Nanobody variants against a GntR C-terminal domain-containing protein

The target is a GntR C-terminal domain-containing protein from Eubacteriaceae.

Target sequence: MVEFRECMEEMVLRTAMKKATDGDIVHLSQIIKDIRRSYESGDKEKAAYLDYKFHVAIADICGNPYISKLVNGIYEIFSLSIEDTINTQELFDKAEGYHKEILRCIQEKDVKSIDAAVEKSMTFWHDKDN

Starting nanobody, numbered sequentially along the chain: QVQLQESGGGLVQPGGSLRLSCAASGFSFEYGDMSWVRQAPGEGREWVSRINWSGSSTYYADSVKGRFTIARDNVKNTLYLLMDSLKSDDTAVYYCARTIVIYTIYRSTTYWGQGTQVTVSS

In silico complex, binder last:
Amino acid sequence: MVEFRECMEEMVLRTAMKKATDGDIVHLSQIIKDIRRSYESGDKEKAAYLDYKFHVAIADICGNPYISKLVNGIYEIFSLSIEDTINTQELFDKAEGYHKEILRCIQEKDVKSIDAAVEKSMTFWHDKDN
Amino acid sequence: QVQLQESGGGLVQPGGSLRLSCAASGFSFEYGDMSWVRQAPGEGREWVSRINWSGSSTYYADSVKGRFTIARDNVKNTLYLLMDSLKSDDTAVYYCARTIVIYTIYRSTTYWGQGTQVTVSS
Repeated sequence: MVEFRECMEEMVLRTAMKKATDGDIVHLSQIIKDIRRSYESGDKEKAAYLDYKFHVAIADICGNPYISKLVNGIYEIFSLSIEDTINTQELFDKAEGYHKEILRCIQEKDVKSIDAAVEKSMTFWHDKDN
Repeated sequence: QVQLQESGGGLVQPGGSLRLSCAASGFSFEYGDMSWVRQAPGEGREWVSRINWSGSSTYYADSVKGRFTIARDNVKNTLYLLMDSLKSDDTAVYYCARTIVIYTIYRSTTYWGQGTQVTVSS
């Protein structure tokens, strides 16, 4: 699943990079700010919802309804996971770093950095220090 | 702080019905999917059913499909499981669960209620 998600994410981001408007950039930036506000107010559920909506917004930029369905499908499979409660602070901090880097790549058309950004976001949960 | 409190369990005969409720507080209930998970004595936890944010999509394990119905009331912040045609195999502690998915980094965490005992015996 991680490898499939990684490949899908790279394709989606490369496509969105080609199509994103200035308005799309503003919208994505606002979502990032809203995630931070939600988390800081203690509303982790809204922060997680908005984290997912960040990716839905990127998929929508692509203009292909099959891409949007894939994002939702991965979310639905993943939402069936059963894991114990863990500290969310580090997780949301890592997610924010990824959000900002992805937005930078889209805005600056930085194709070379996309693969590295996606790979980095996936390796956090393999970290032995966690 | 997330709180999930199940109720409605009890002793019932085979073929009987029960309605479980889960009262939720301390979070924005409408922003997340909710699940029922059960655990029989000496067994691992078994996923039973899931319902999405709006209630528009429901999912069931094959072992309960056609017999159980999941529902939610986002005004009352309550999750329900209507169990019909109960069998001895349904005997378990039933947990209300909420999974928070952090999609960006491919991680999740699950919050659990205290559980309510369902016992199906003749």

All structures here are predictions, and every change in binding is a model's assessment of them rather than a measurement.

The first mutation, Arg98Glu in CDR3, is predicted to be strongly deleterious. Arg98 lies against target Glu45 and forms a salt bridge with it, whereas the mutant cannot be placed on the target with confidence. The likely cause is that an attractive charge pair becomes two negative charges. Arg98 stays.

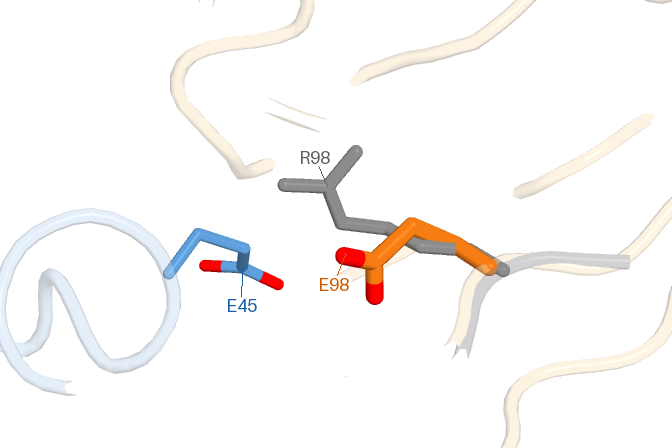
Arg98Glu overlaid on the earlier design's pose near target Glu45, with the old side chain gray, the new one orange and the target blue. These views use one predicted model apiece and draw its polar contacts as dashes; the text follows the consensus of the predictions, so the two can differ.

Ile102Gly, also in CDR3, is computed to be highly unfavorable. The isoleucine rests on target Leu91 and Phe92, and without it the model finds no reliable binding arrangement. Glycine has no side chain to cover this hydrophobic patch and may also loosen the loop, so Ile102 is kept.

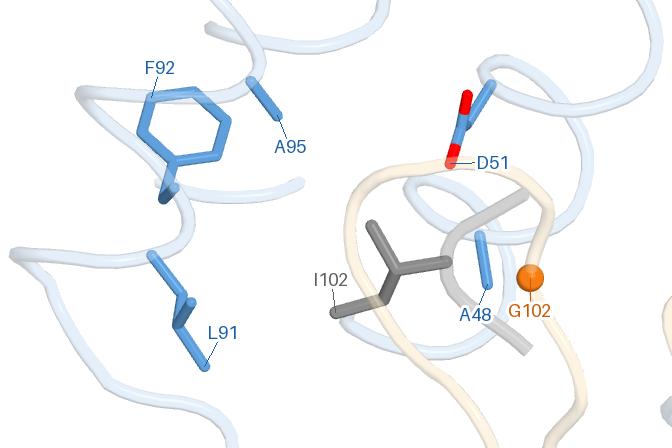
Ile102Gly with target Ala48, Leu91, Phe92 and Ala95.

Tyr111Ile, at the end of CDR3, is predicted to be neutral and is not adopted. The tyrosine leans on target Thr85, while isoleucine makes no lasting contact. Binder Arg107 gains a salt bridge to target Glu83, so the lost packing may be either unimportant or offset.

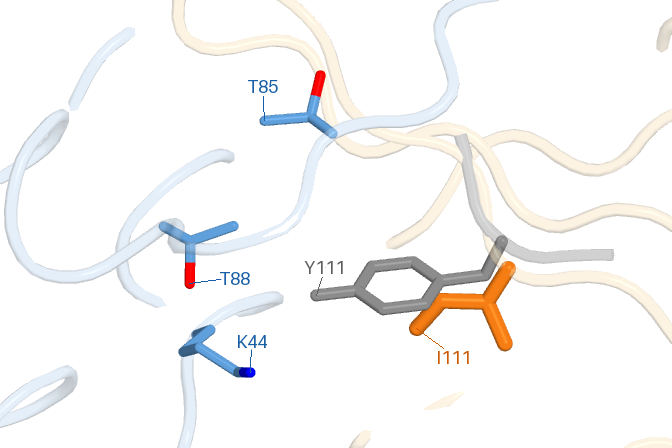
Tyr111Ile with target Lys44, Thr85 and Thr88.

For Thr99Lys in CDR3, the computed effect is also neutral. A hydrogen bond to the backbone of target Ser81 gives way to bonds with the backbone of target Ser79 and Ile82. Other CDR3 residues gain contacts at target Asp84 and Thr85, but losses include binder Arg50's hydrogen bond to target Ser79. This looks like an even trade, and Thr99 remains.

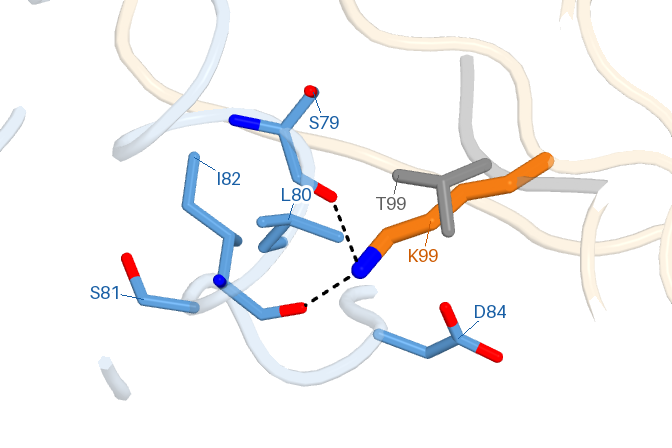
Thr99Lys with target Ser79, Ser81, Ile82 and Asp84.

Thr110Lys is predicted to be severely deleterious and is dropped. This CDR3 threonine pairs its backbone with that of target Glu83 and Thr85, and its hydroxyl also bonds to the Glu83 backbone. The mutant has no trustworthy modelled position, so I can only infer that a long, charged side chain disrupts this close fit against the target loop.

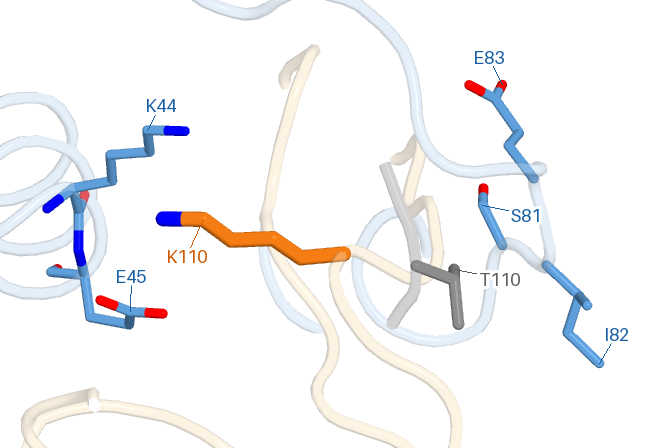
Thr110Lys overlaid on the earlier design's pose, with target Lys44, Ile82 and Glu83.

Tyr106Gly in CDR3 is computed to be favorable, making this mutant the best design so far. The tyrosine contacts target Met1, Phe78 and Trp125, and glycine only grazes the latter two. Binder Ile102, Thr109 and Trp112 gain contacts with target Thr88, Ile86 and Glu83, respectively, although a few others disappear. Removing the ring may let the loop settle better, a reminder that a side chain can make contacts and still be a burden.

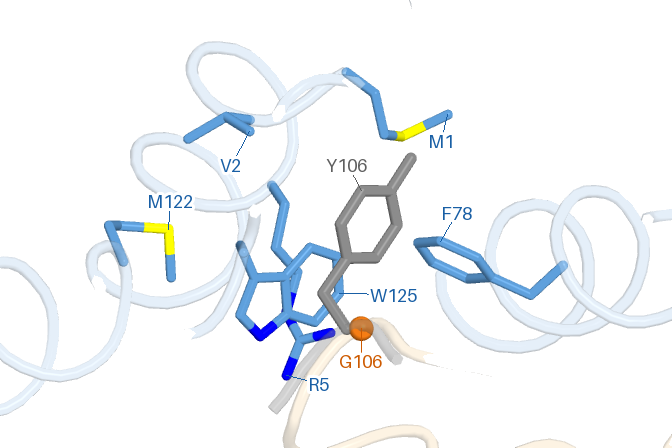
Tyr106Gly with target Met1, Phe78 and Trp125.

On that background, Ile105Leu is predicted to be neutral. Both isomers pack from CDR3 against target Leu91, Ala95 and Phe124, though leucine gives up the contact with target Lys94 and a backbone hydrogen bond to target Trp125. The shared hydrophobic packing seems to be enough. Ile105 is retained.

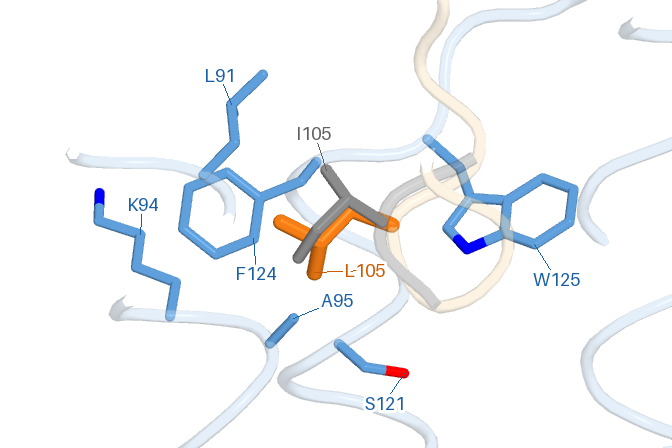
Ile105Leu with target Leu91, Lys94, Ala95, Phe124 and Trp125.

Gly32Ala in CDR1 is predicted to be beneficial and joins Tyr106Gly in the best design so far. Glycine has no stable target contact, and alanine only brushes target Glu45. Its neighbors gain more: binder Tyr31 regains target Lys46, and binder Asp33 now packs against and hydrogen-bonds to target Tyr75, while some CDR3 contacts are lost. The benefit is probably indirect, with alanine steadying the CDR1 backbone.

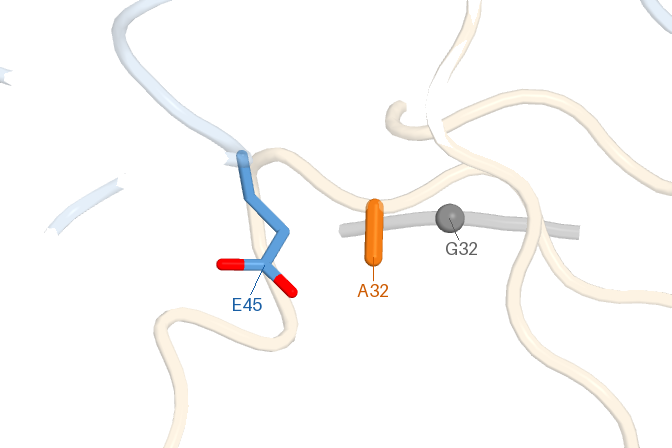
Gly32Ala with target Glu45.

Next door, Tyr31Asp is computed to be very unfavorable and is discarded. The ring lies across target Glu45, Lys46 and Tyr49, and aspartate holds none of them. Binder Ser28 also loses its hydrogen bond to target Asp43, and binder Asp33 lets go of target Tyr75. A short carboxylate cannot cover the same surface and may be repelled by the nearby acidic residues.

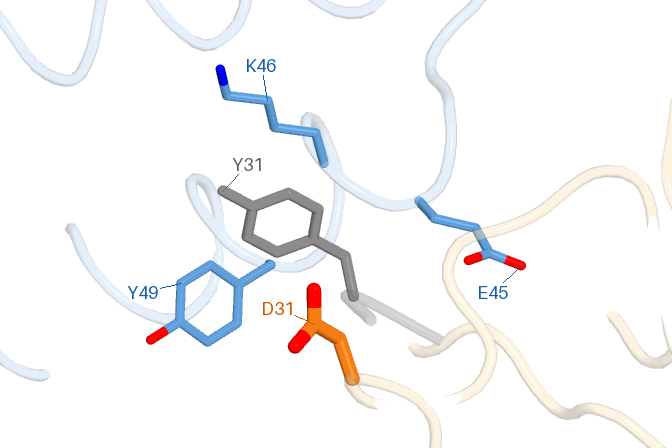
Tyr31Asp with target Glu45, Lys46 and Tyr49.

Ile100Val in CDR3 leaves predicted binding essentially unchanged. Valine keeps the packing against target Lys44 and Glu45, and binder Ser108 adds a hydrogen bond to the backbone of target Phe78. Isoleucine's extra carbon appears dispensable, but removing it brings no advantage, so Ile100 stays.

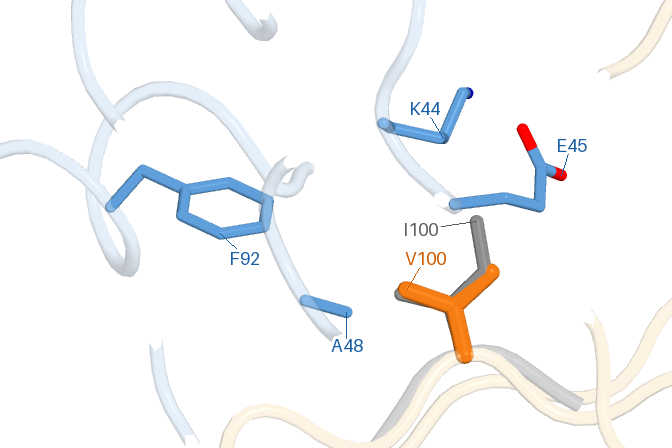
Ile100Val with target Lys44, Glu45, Ala48 and Phe92.

Tyr31Leu is predicted to be deleterious, though less so than aspartate, and is not kept. Leucine fails to maintain the ring's contacts with target Glu45, Lys46 and Tyr49, and binder Asp33 again loses target Tyr75. Hydrophobicity alone apparently cannot replace a broad aromatic side chain here.

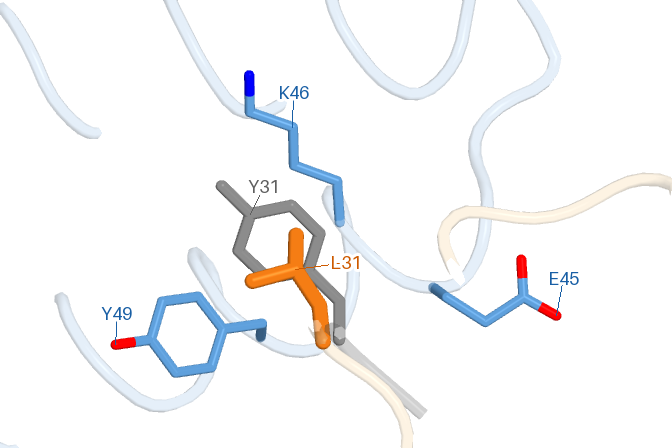
Tyr31Leu with target Glu45, Lys46 and Tyr49.

Tyr31Gly is computed to be strongly unfavorable, so the tyrosine remains. Its packing shrinks to a glancing contact with target Glu45, and binder Ser28 and Asp33 lose their bonds to target Asp43 and Tyr75. Since uncharged glycine also fares badly, repulsion cannot be the whole explanation at this position. All three substitutions suggest that the ring both covers the target helix and positions the rest of CDR1.

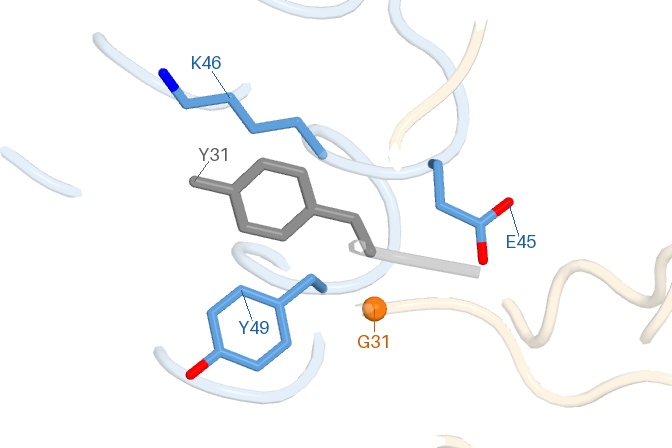
Tyr31Gly with target Glu45, Lys46 and Tyr49.

In CDR2, Arg50Asn is predicted to be deleterious and is rejected. Arginine hydrogen-bonds to target Ser79 and packs against both it and Leu80. Asparagine bonds to the Ser79 backbone and still touches Leu80, but the Ser79 packing goes, as does binder Ile100's contact with target Lys44. With no salt bridge involved, arginine's reach may be what matters.

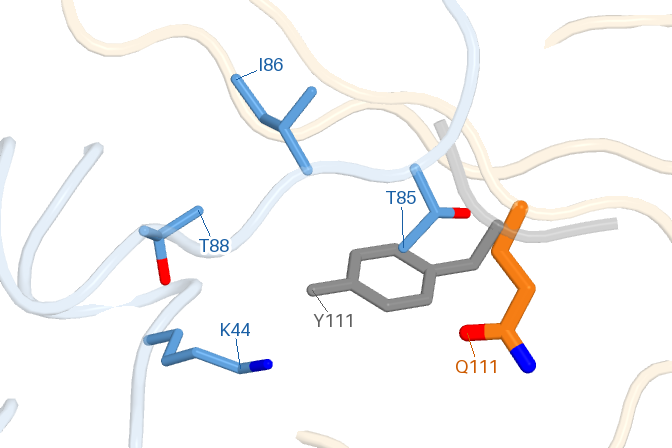
Tyr111Gln with target Lys44, Thr85, Ile86 and Thr88.

Separately, and tested just before Arg50Asn on the same background, Tyr111Gln is computed to be neutral and is not adopted. In the best design so far, Tyr111 hydrogen-bonds to target Lys44 and rests on target Thr85, while glutamine only skims Thr85. Binder Ser108 gains a bond to the backbone of target Phe78. As with isoleucine, the ring's contacts seem expendable.

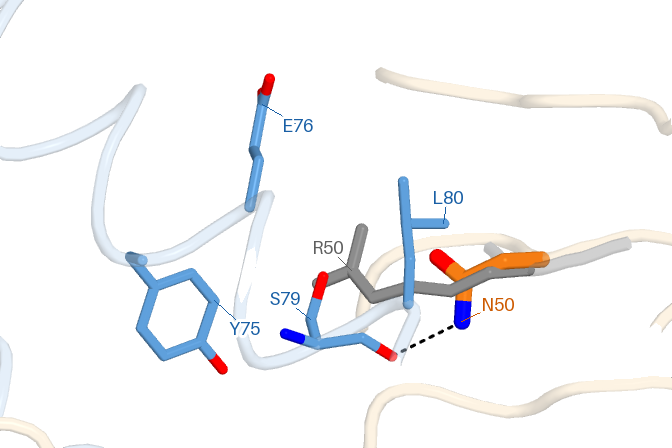
Arg50Asn with target Tyr75, Glu76, Ser79 and Leu80.

The prediction for Arg107Asn in CDR3 is neutral, and Arg107 stays. Salt bridges to target Glu83 and Asp129 and a contact with target Ile86 are exchanged for packing against target Leu91. The contacts alone don't explain why this costs nothing, although salt bridges exposed to water often contribute little.

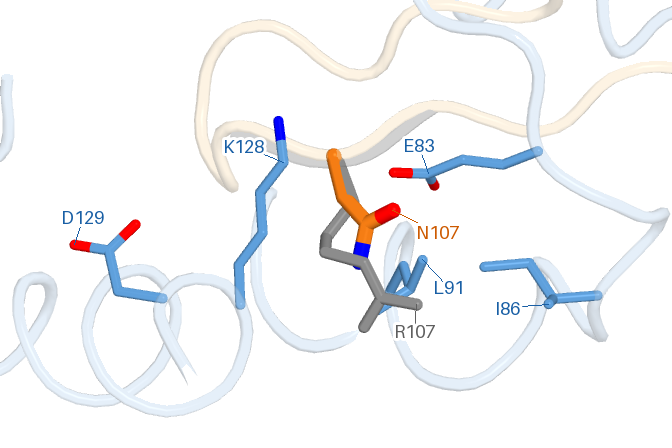
Arg107Asn with target Glu83, Ile86, Leu91 and Asp129.

Tyr111Lys is computed to be favorable and is carried forward. Lysine gives up the contacts with target Lys44 and Thr85 and forms no persistent ones, while binder Ser57 in CDR2 gains a hydrogen bond to target Glu76. Isoleucine and glutamine are neutral here, so removing the ring is not a sufficient explanation. Longer-range attraction to acidic target residues is possible, but the contacts leave the cause open.

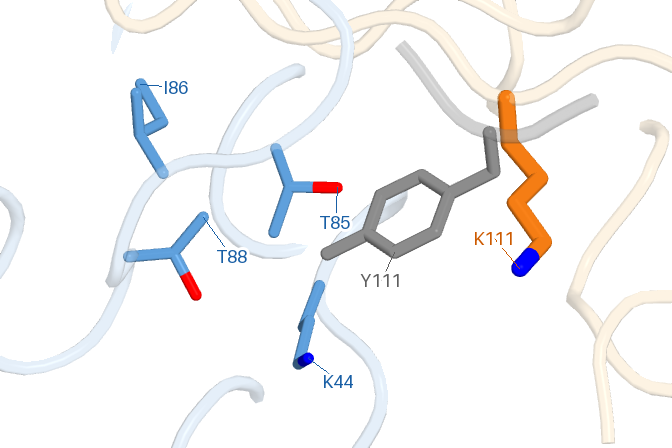
Tyr111Lys with target Lys44, Thr85, Ile86 and Thr88.

The best design overall is Gly32Ala+Tyr106Gly+Tyr111Lys. It is predicted to bind far better than the starting nanobody, with a confidently modelled interface.

Final sequence: QVQLQESGGGLVQPGGSLRLSCAASGFSFEYADMSWVRQAPGEGREWVSRINWSGSSTYYADSVKGRFTIARDNVKNTLYLLMDSLKSDDTAVYYCARTIVIYTIGRSTTKWGQGTQVTVSS

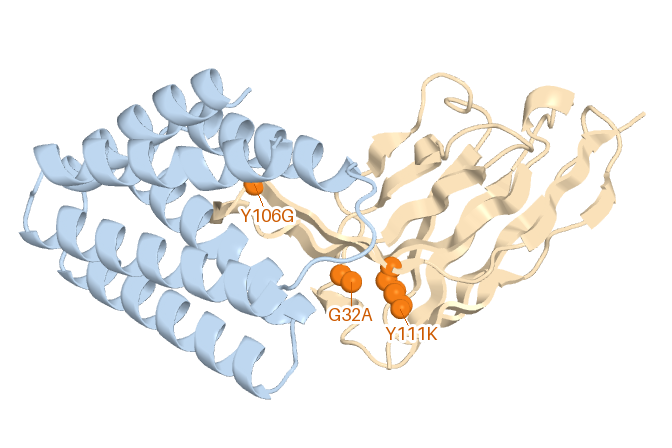
The whole final complex, with the target pale blue, the binder pale orange and the side chains that differ from the start as orange spheres.

For this target, the predictions favor a CDR3 with arginine at 98 facing target Glu45, a hydrophobic side chain at 102 over target Leu91 and Phe92, and a compact threonine at 110 along the target loop around Glu83. They also favor tyrosine at binder position 31 and the long arginine at 50. Binder Tyr103 and Thr104 make extensive modelled contacts around target Asp51 and His55, though no mutant tests them.

Around those anchors, the model prefers alanine at 32, glycine at 106 and lysine at 111, none of which makes much direct contact. It tolerates similar aliphatic residues at 100 and 105, lysine at 99 and asparagine at 107. The changes it argues against are reversing the charge at 98, stripping the side chain from 102, putting lysine at 110, shortening Arg50 to asparagine and giving up the ring at 31.